# Shaping a small helical binder for YajD

Our target was YajD, a putative HNH nuclease from Weissella, or possibly one domain of it. The site lay toward its C-terminal end, where helices bearing aromatic and aliphatic side chains flanked a loop.

Target sequence: MVDRQYDHKRKADTERAERNAFYRKPVWRQTRQAVMERDDGLCQYCELVGTTSPADMVDHIVPREIAPELSLDMNNLAAACNIHHNMKTKWEQSYYGTGQRNKINSDAVRVRDYHLLDFVFKTAEN

Starting binder, 66 residues: SLENRALAEELKVIVEEGEKKAMPKIIAIAQEIPDPEALKIVREIKRGVHLGDPAMTEKYLKKLAQ

Modelled complex:
Amino acid sequence: MVDRQYDHKRKADTERAERNAFYRKPVWRQTRQAVMERDDGLCQYCELVGTTSPADMVDHIVPREIAPELSLDMNNLAAACNIHHNMKTKWEQSYYGTGQRNKINSDAVRVRDYHLLDFVFKTAEN
Amino acid sequence: SLENRALAEELKVIVEEGEKKAMPKIIAIAQEIPDPEALKIVREIKRGVHLGDPAMTEKYLKKLAQ
Repeated sequence: MVDRQYDHKRKADTERAERNAFYRKPVWRQTRQAVMERDDGLCQYCELVGTTSPADMVDHIVPREIAPELSLDMNNLAAACNIHHNMKTKWEQSYYGTGQRNKINSDAVRVRDYHLLDFVFKTAEN
Repeated sequence: SLENRALAEELKVIVEEGEKKAMPKIIAIAQEIPDPEALKIVREIKRGVHLGDPAMTEKYLKKLAQ
């Protein structure tokens, strides 16, 4: 017999698995490759702050938790290195309220233009 | 310019609200700025608010108002 706590854990695990399954979809792999070609395999956040590094991944400019309808929109995607992606993710948790310990900030407007995020990326190297 | 002075006056009120309330409002405004030189200054105002640096924030508010 599954108790109530077990049922809540199974639902949470299913939601996590569904979020992770997005990245295994063929349409995501095709879109990711198109973005990497568009951005010449270079981190766009590095370029914003005057440096050059290879991209390690393709980032959602407005995170999927906020704008799932933009998940495959190439205008919401940028090639990024892991360092800047991690910095952006930490800032997003504060700004949007994304992440497990936070509540979504109803006052947050979507930042669709990543050039407005230069202040997020300058803290380590400026 | 007159447009930049009006923008600076609006932002002066907004920055007093603290980063959590001010940042969404500053970003909404910045996304509508067509003049790239004004946008550069607003980016520095954003950075001042983010860092909690009122001298930096005031410096760039004054620059925008010129």

Every structure and outcome here was computed rather than measured, so experiments might tell a different story.

The binder's second helix faced target Trp91, Tyr95 and the loop around Val111, while its third faced target His115 through Lys122. Each variant was made from the best design so far, the incumbent.

## The two contact helices

All told, the p.Pro24Tyr/p.Ile27Glu/p.His50Ile variant was predicted to bind more weakly. Binder Pro24 had rested on target Tyr95, Asp107 and Ala108, Ile27 on Trp91, Tyr95 and Val111, and His50 on Phe119. Now the binder could not be placed reliably. Burying a glutamate among hydrophobic groups may have been costly, but no substitution could be singled out.

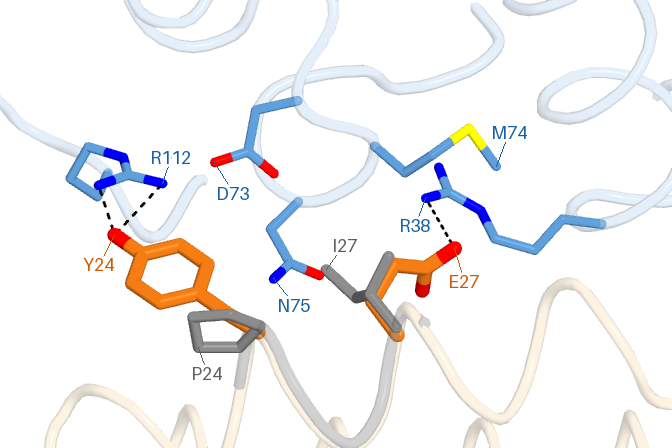
Substitutions p.Ile27Glu and p.Pro24Tyr, with the old binder overlaid on the new placement, old side chains gray, new ones orange, and target residues, including Arg38, Met74 and Arg112, blue. Throughout, dashed lines are the polar contacts of just the one model drawn; a bond that most other predictions lack is treated as absent in the text.

With p.Ala30Asp/p.Arg43Val/p.Arg47Glu, predicted binding held steady. Binder position 30 stayed against target Leu116, position 43 moved from target His115 to Asp118 and Lys122, and Glu47 formed a salt bridge with that lysine. Binder Gln31, however, lost its hydrogen bond to the backbone of target Arg112, so gains and losses perhaps cancelled.

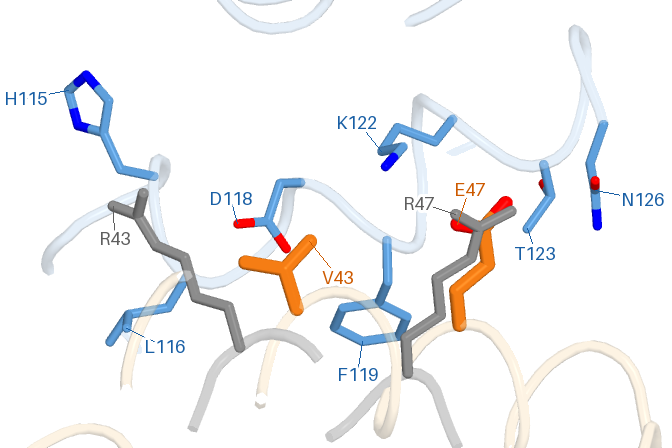
Substitutions p.Arg47Glu and p.Arg43Val, with target His115, Asp118, Phe119 and Lys122.

The computed effect of p.Gln31Asp on binding was unfavorable. The glutamine had hydrogen-bonded to the backbone of target Arg110 and Arg112 and touched Leu116; the variant had no dependable arrangement. Aspartate is shorter and lacks a side-chain donor, so it probably could not replace those bonds.

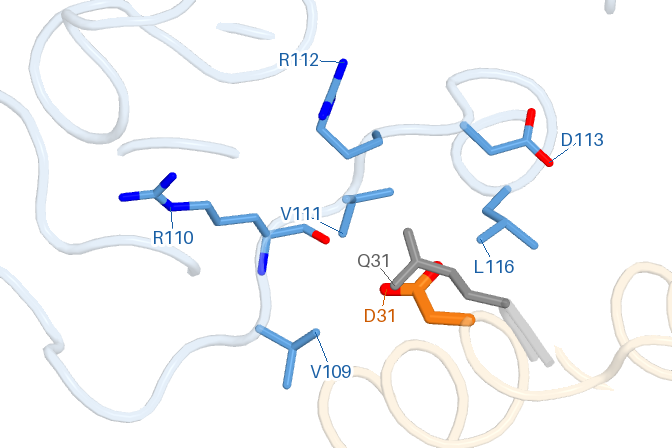
Substitution p.Gln31Asp, with target Arg110, Arg112 and Leu116.

Set against the incumbent, p.Arg43His was indistinguishable in predicted binding. This third-helix position gave up target His115 for contact with Leu116 and a hydrogen bond to Asp118, apparently an even trade.

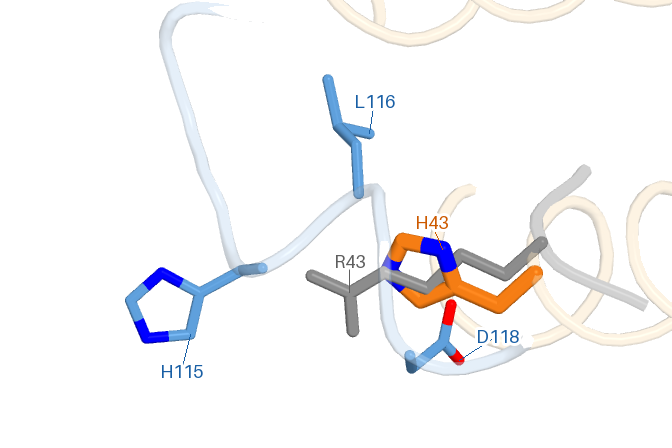
Substitution p.Arg43His, with target His115, Leu116 and Asp118.

When p.Arg43Trp was introduced, modelled binding weakened. Arginine had lain against target His115, whereas the tryptophan's placement was uncertain. Since histidine had been tolerated, the larger ring system may have been too bulky.

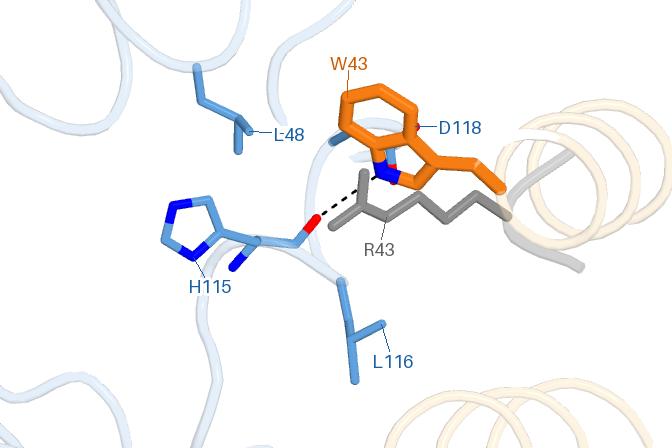
Substitution p.Arg43Trp, with target His115, Leu116 and Asp118.

## The hydrophobic patch and neighboring loop

With p.Ile27Phe, the binder was predicted to hold the target far more firmly. Phenylalanine kept isoleucine's contacts with target Trp91, Tyr95 and Val111 and also reached Leu116, Leu117 and Phe119, suggesting that it filled a hydrophobic hollow more completely. Binder Pro24 gained contact with target Val109, Lys46 with Leu116, and Gln31 added a hydrogen bond to the backbone of target Asp113. This variant replaced the starting design as incumbent.

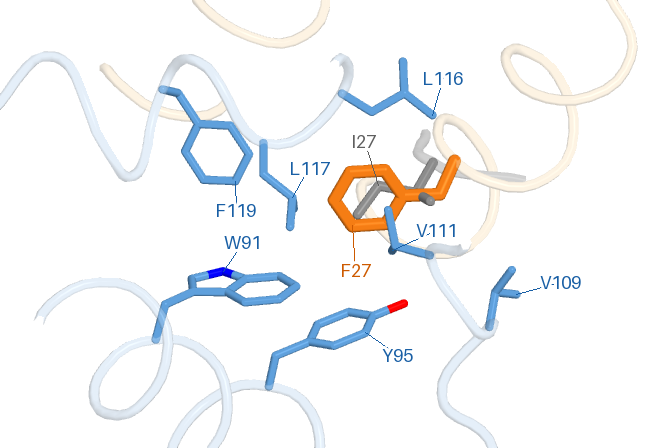
Substitution p.Ile27Phe, with target Trp91, Tyr95, Val111, Leu116, Leu117 and Phe119.

Overall, the p.Phe27Tyr/p.Gln31Lys/p.His50Met variant bound far more weakly in the prediction. No trustworthy arrangement replaced the old ring packing, backbone hydrogen bonds and contact with target Phe119. A buried hydroxyl or the missing glutamine amide could have contributed, though their effects were not separated.

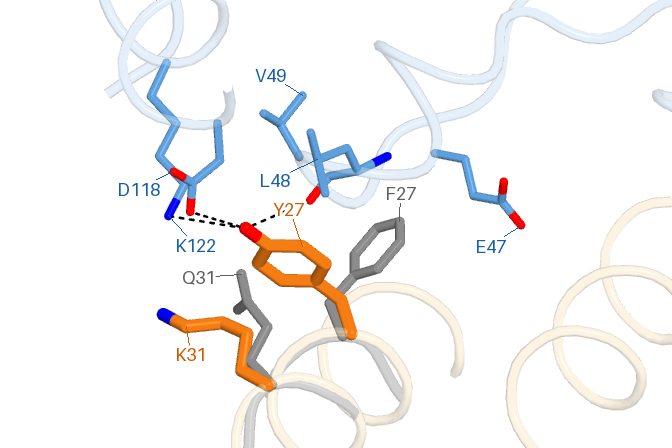
Substitutions p.Phe27Tyr and p.Gln31Lys, with the old binder overlaid on the new placement, and target Glu47, Leu48, Asp118 and Lys122.

With p.Pro24Phe, predicted binding weakened sharply. Proline had touched target Tyr95 and Val109; phenylalanine kept Tyr95 but exchanged Val109 for Asp107 and Ala108. A compact residue may fit this loop better, although the contacts alone hardly explained so large a loss.

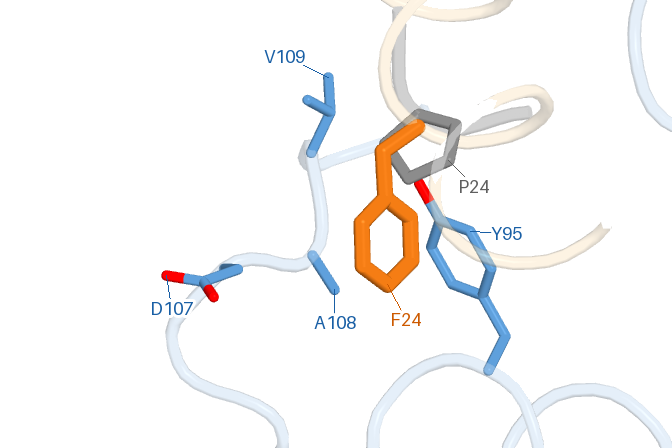
Substitution p.Pro24Phe, with target Tyr95, Asp107, Ala108 and Val109.

## The flanking helices

The modelled effect of p.Ala55Ser on binding was essentially nil. Neither alanine nor the more polar serine made lasting contact with the target from the binder's fourth helix.

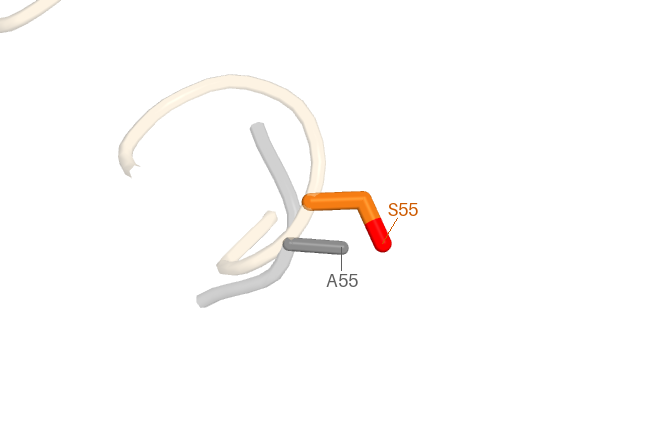
Substitution p.Ala55Ser, with no target residue near enough to draw.

Compared with the incumbent, p.Glu10Lys showed much the same predicted binding. It reversed a charge on the first helix, where neither side chain consistently met the target.

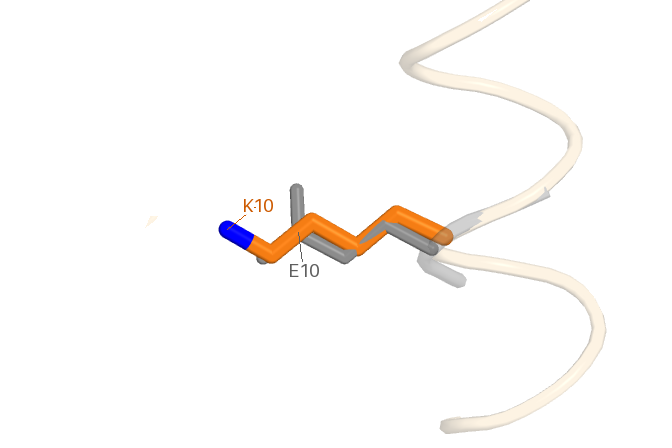
Substitution p.Glu10Lys, with no target residue within drawing range.

## Beside target Phe119 and Tyr95

Once p.His50Leu was introduced, computed binding weakened. Leucine leaned on target Phe119 as histidine had, but binder Pro24 lost touch with target Tyr95. Replacing a flat ring with a branched chain may have shifted how the binder sat.

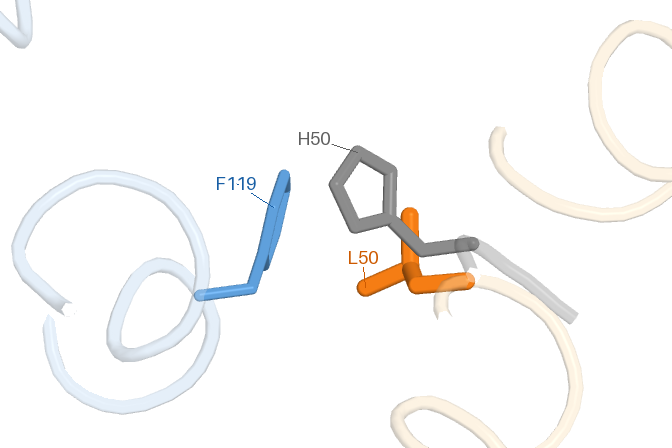
Substitution p.His50Leu, with target Phe119.

With p.Pro24Trp, the binder was expected to hold the target far less firmly. Proline's fit against target Tyr95 and Val109 gave way to an unresolved complex, again suggesting little room for a large aromatic group.

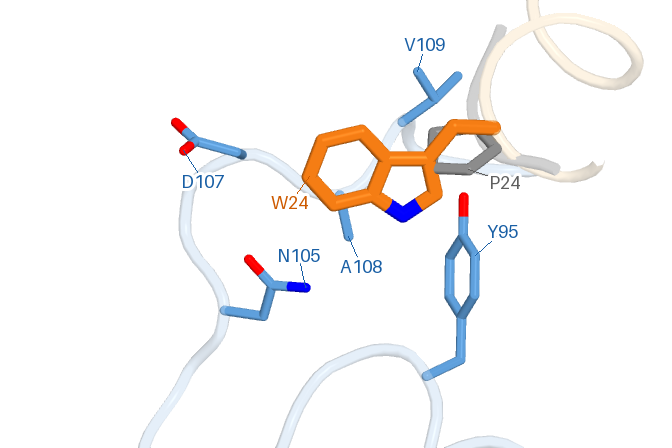
Substitution p.Pro24Trp, with target Tyr95, Asp107, Ala108 and Val109.

Taken together, p.Pro24Tyr/p.Ala30Leu/p.Arg43Ala gave far weaker predicted binding. The original residues had met target Tyr95 and Val109, Leu116, and His115, respectively; their replacements could not be located with confidence. The tyrosine was a plausible cause, given the other aromatics at position 24, but was never tested alone.

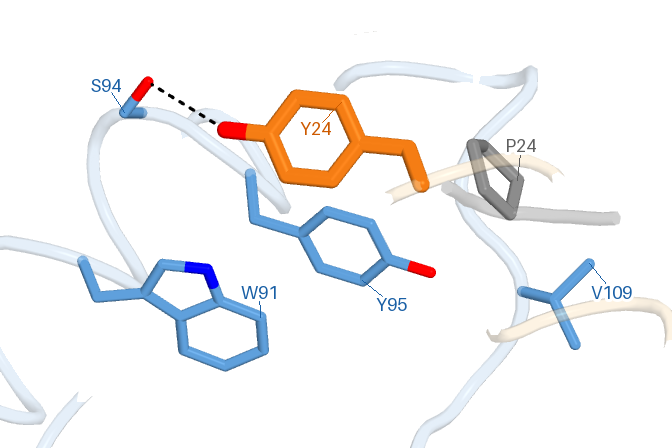
Substitution p.Pro24Tyr, with target Trp91, Tyr95 and Val109.

## The surface around target Leu116 and Phe119

With p.Ala6Lys/p.Lys46Ile/p.Arg47Ser, predicted binding improved greatly. Binder position 6, on the first helix, had no stable target contact before or after. Lys46 had made a salt bridge with target Asp118 and a hydrogen bond to the Leu116 backbone, while touching Leu116 and Phe119; isoleucine kept only Phe119. Binder Arg47 had stood near the similarly charged target Lys122, whereas serine merely grazed Phe119.

Less repulsion and a nonpolar neighbor for Phe119 may have outweighed the lost polar bonds, but no single substitution could take the credit. All three were carried forward in the new incumbent.

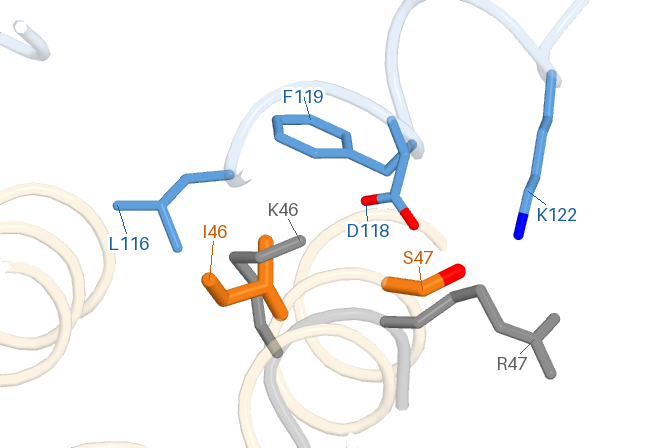
Substitutions p.Lys46Ile and p.Arg47Ser, with target Leu116, Asp118, Phe119 and Lys122.

The predicted effect of p.Ile46Leu on binding was neutral. Leucine retained target Phe119 and added Leu116, and binder Arg43 gained contact with target Asp118. The two branched side chains seemed interchangeable, and isoleucine stayed.

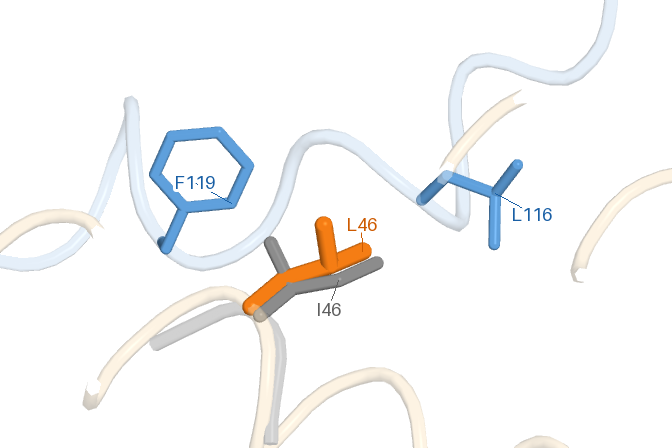
Substitution p.Ile46Leu, with target Leu116 and Phe119.

Against the incumbent, p.Ile46Met was inferior in modelled binding. Methionine likewise added target Leu116 to Phe119, but binder Gln31 lost its hydrogen bond to the backbone of target Asp113. The longer, flexible chain perhaps disturbed the fit nearby.

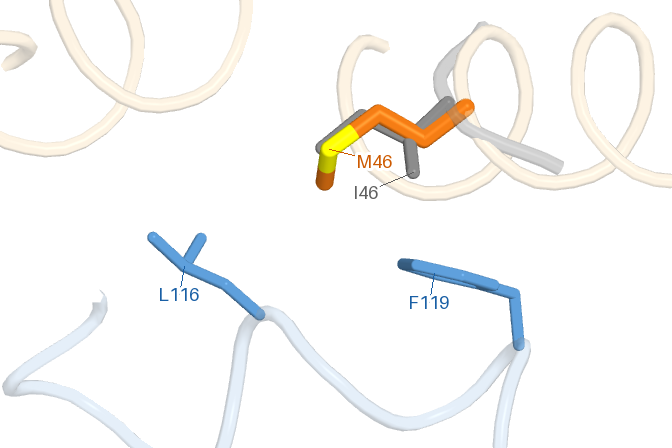
Substitution p.Ile46Met, with target Leu116 and Phe119.

When p.Lys20Thr/p.Phe27Asn/p.Ser47Leu was introduced, predicted binding weakened. Binder position 20 still made no regular contact. Asn27 hydrogen-bonded to target Tyr95 and touched Val111, but surrendered Trp91, Leu116, Leu117 and Phe119. Binder Leu47 settled against target Phe119, Met23 against Tyr95 and Pro24 against Asp107, apparently too little to make up for the missing ring.

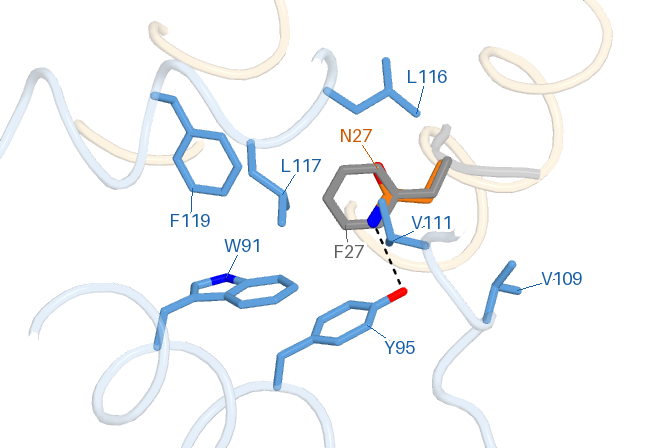
Substitution p.Phe27Asn, with target Trp91, Tyr95, Val111 and Phe119.

## What the site asked of a binder

The best design carried p.Ala6Lys/p.Ile27Phe/p.Lys46Ile/p.Arg47Ser. It was predicted to bind far better than the starting design, with a confidently modelled interface.

Final sequence: SLENRKLAEELKVIVEEGEKKAMPKIFAIAQEIPDPEALKIVREIISGVHLGDPAMTEKYLKKLAQ

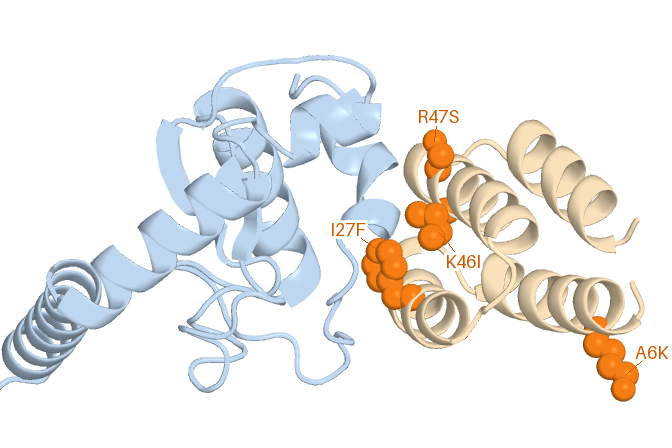
The whole final complex, with the target pale blue, the binder pale orange, and side chains that differ from the start as orange spheres.

On the binder's second helix, the predictions favored phenylalanine at 27 to fill the hydrophobic patch, glutamine at 31 to hydrogen-bond with the target's loop backbone, and compact proline at 24. On the third, they favored histidine at 50 and isoleucine or leucine at 46, both against target Phe119, along with a small, uncharged serine at 47, although the benefit at 46 and 47 was seen only jointly and alongside Lys6. Position 43 accepted histidine or arginine, the latter forming a salt bridge with target Asp118 in the final design.

The predictions argued against large aromatics at binder position 24, aspartate at 31, tryptophan at 43, methionine at 46 and leucine at 50. More polar replacements for Phe27 also looked best avoided, though they were tried only in combination with other substitutions.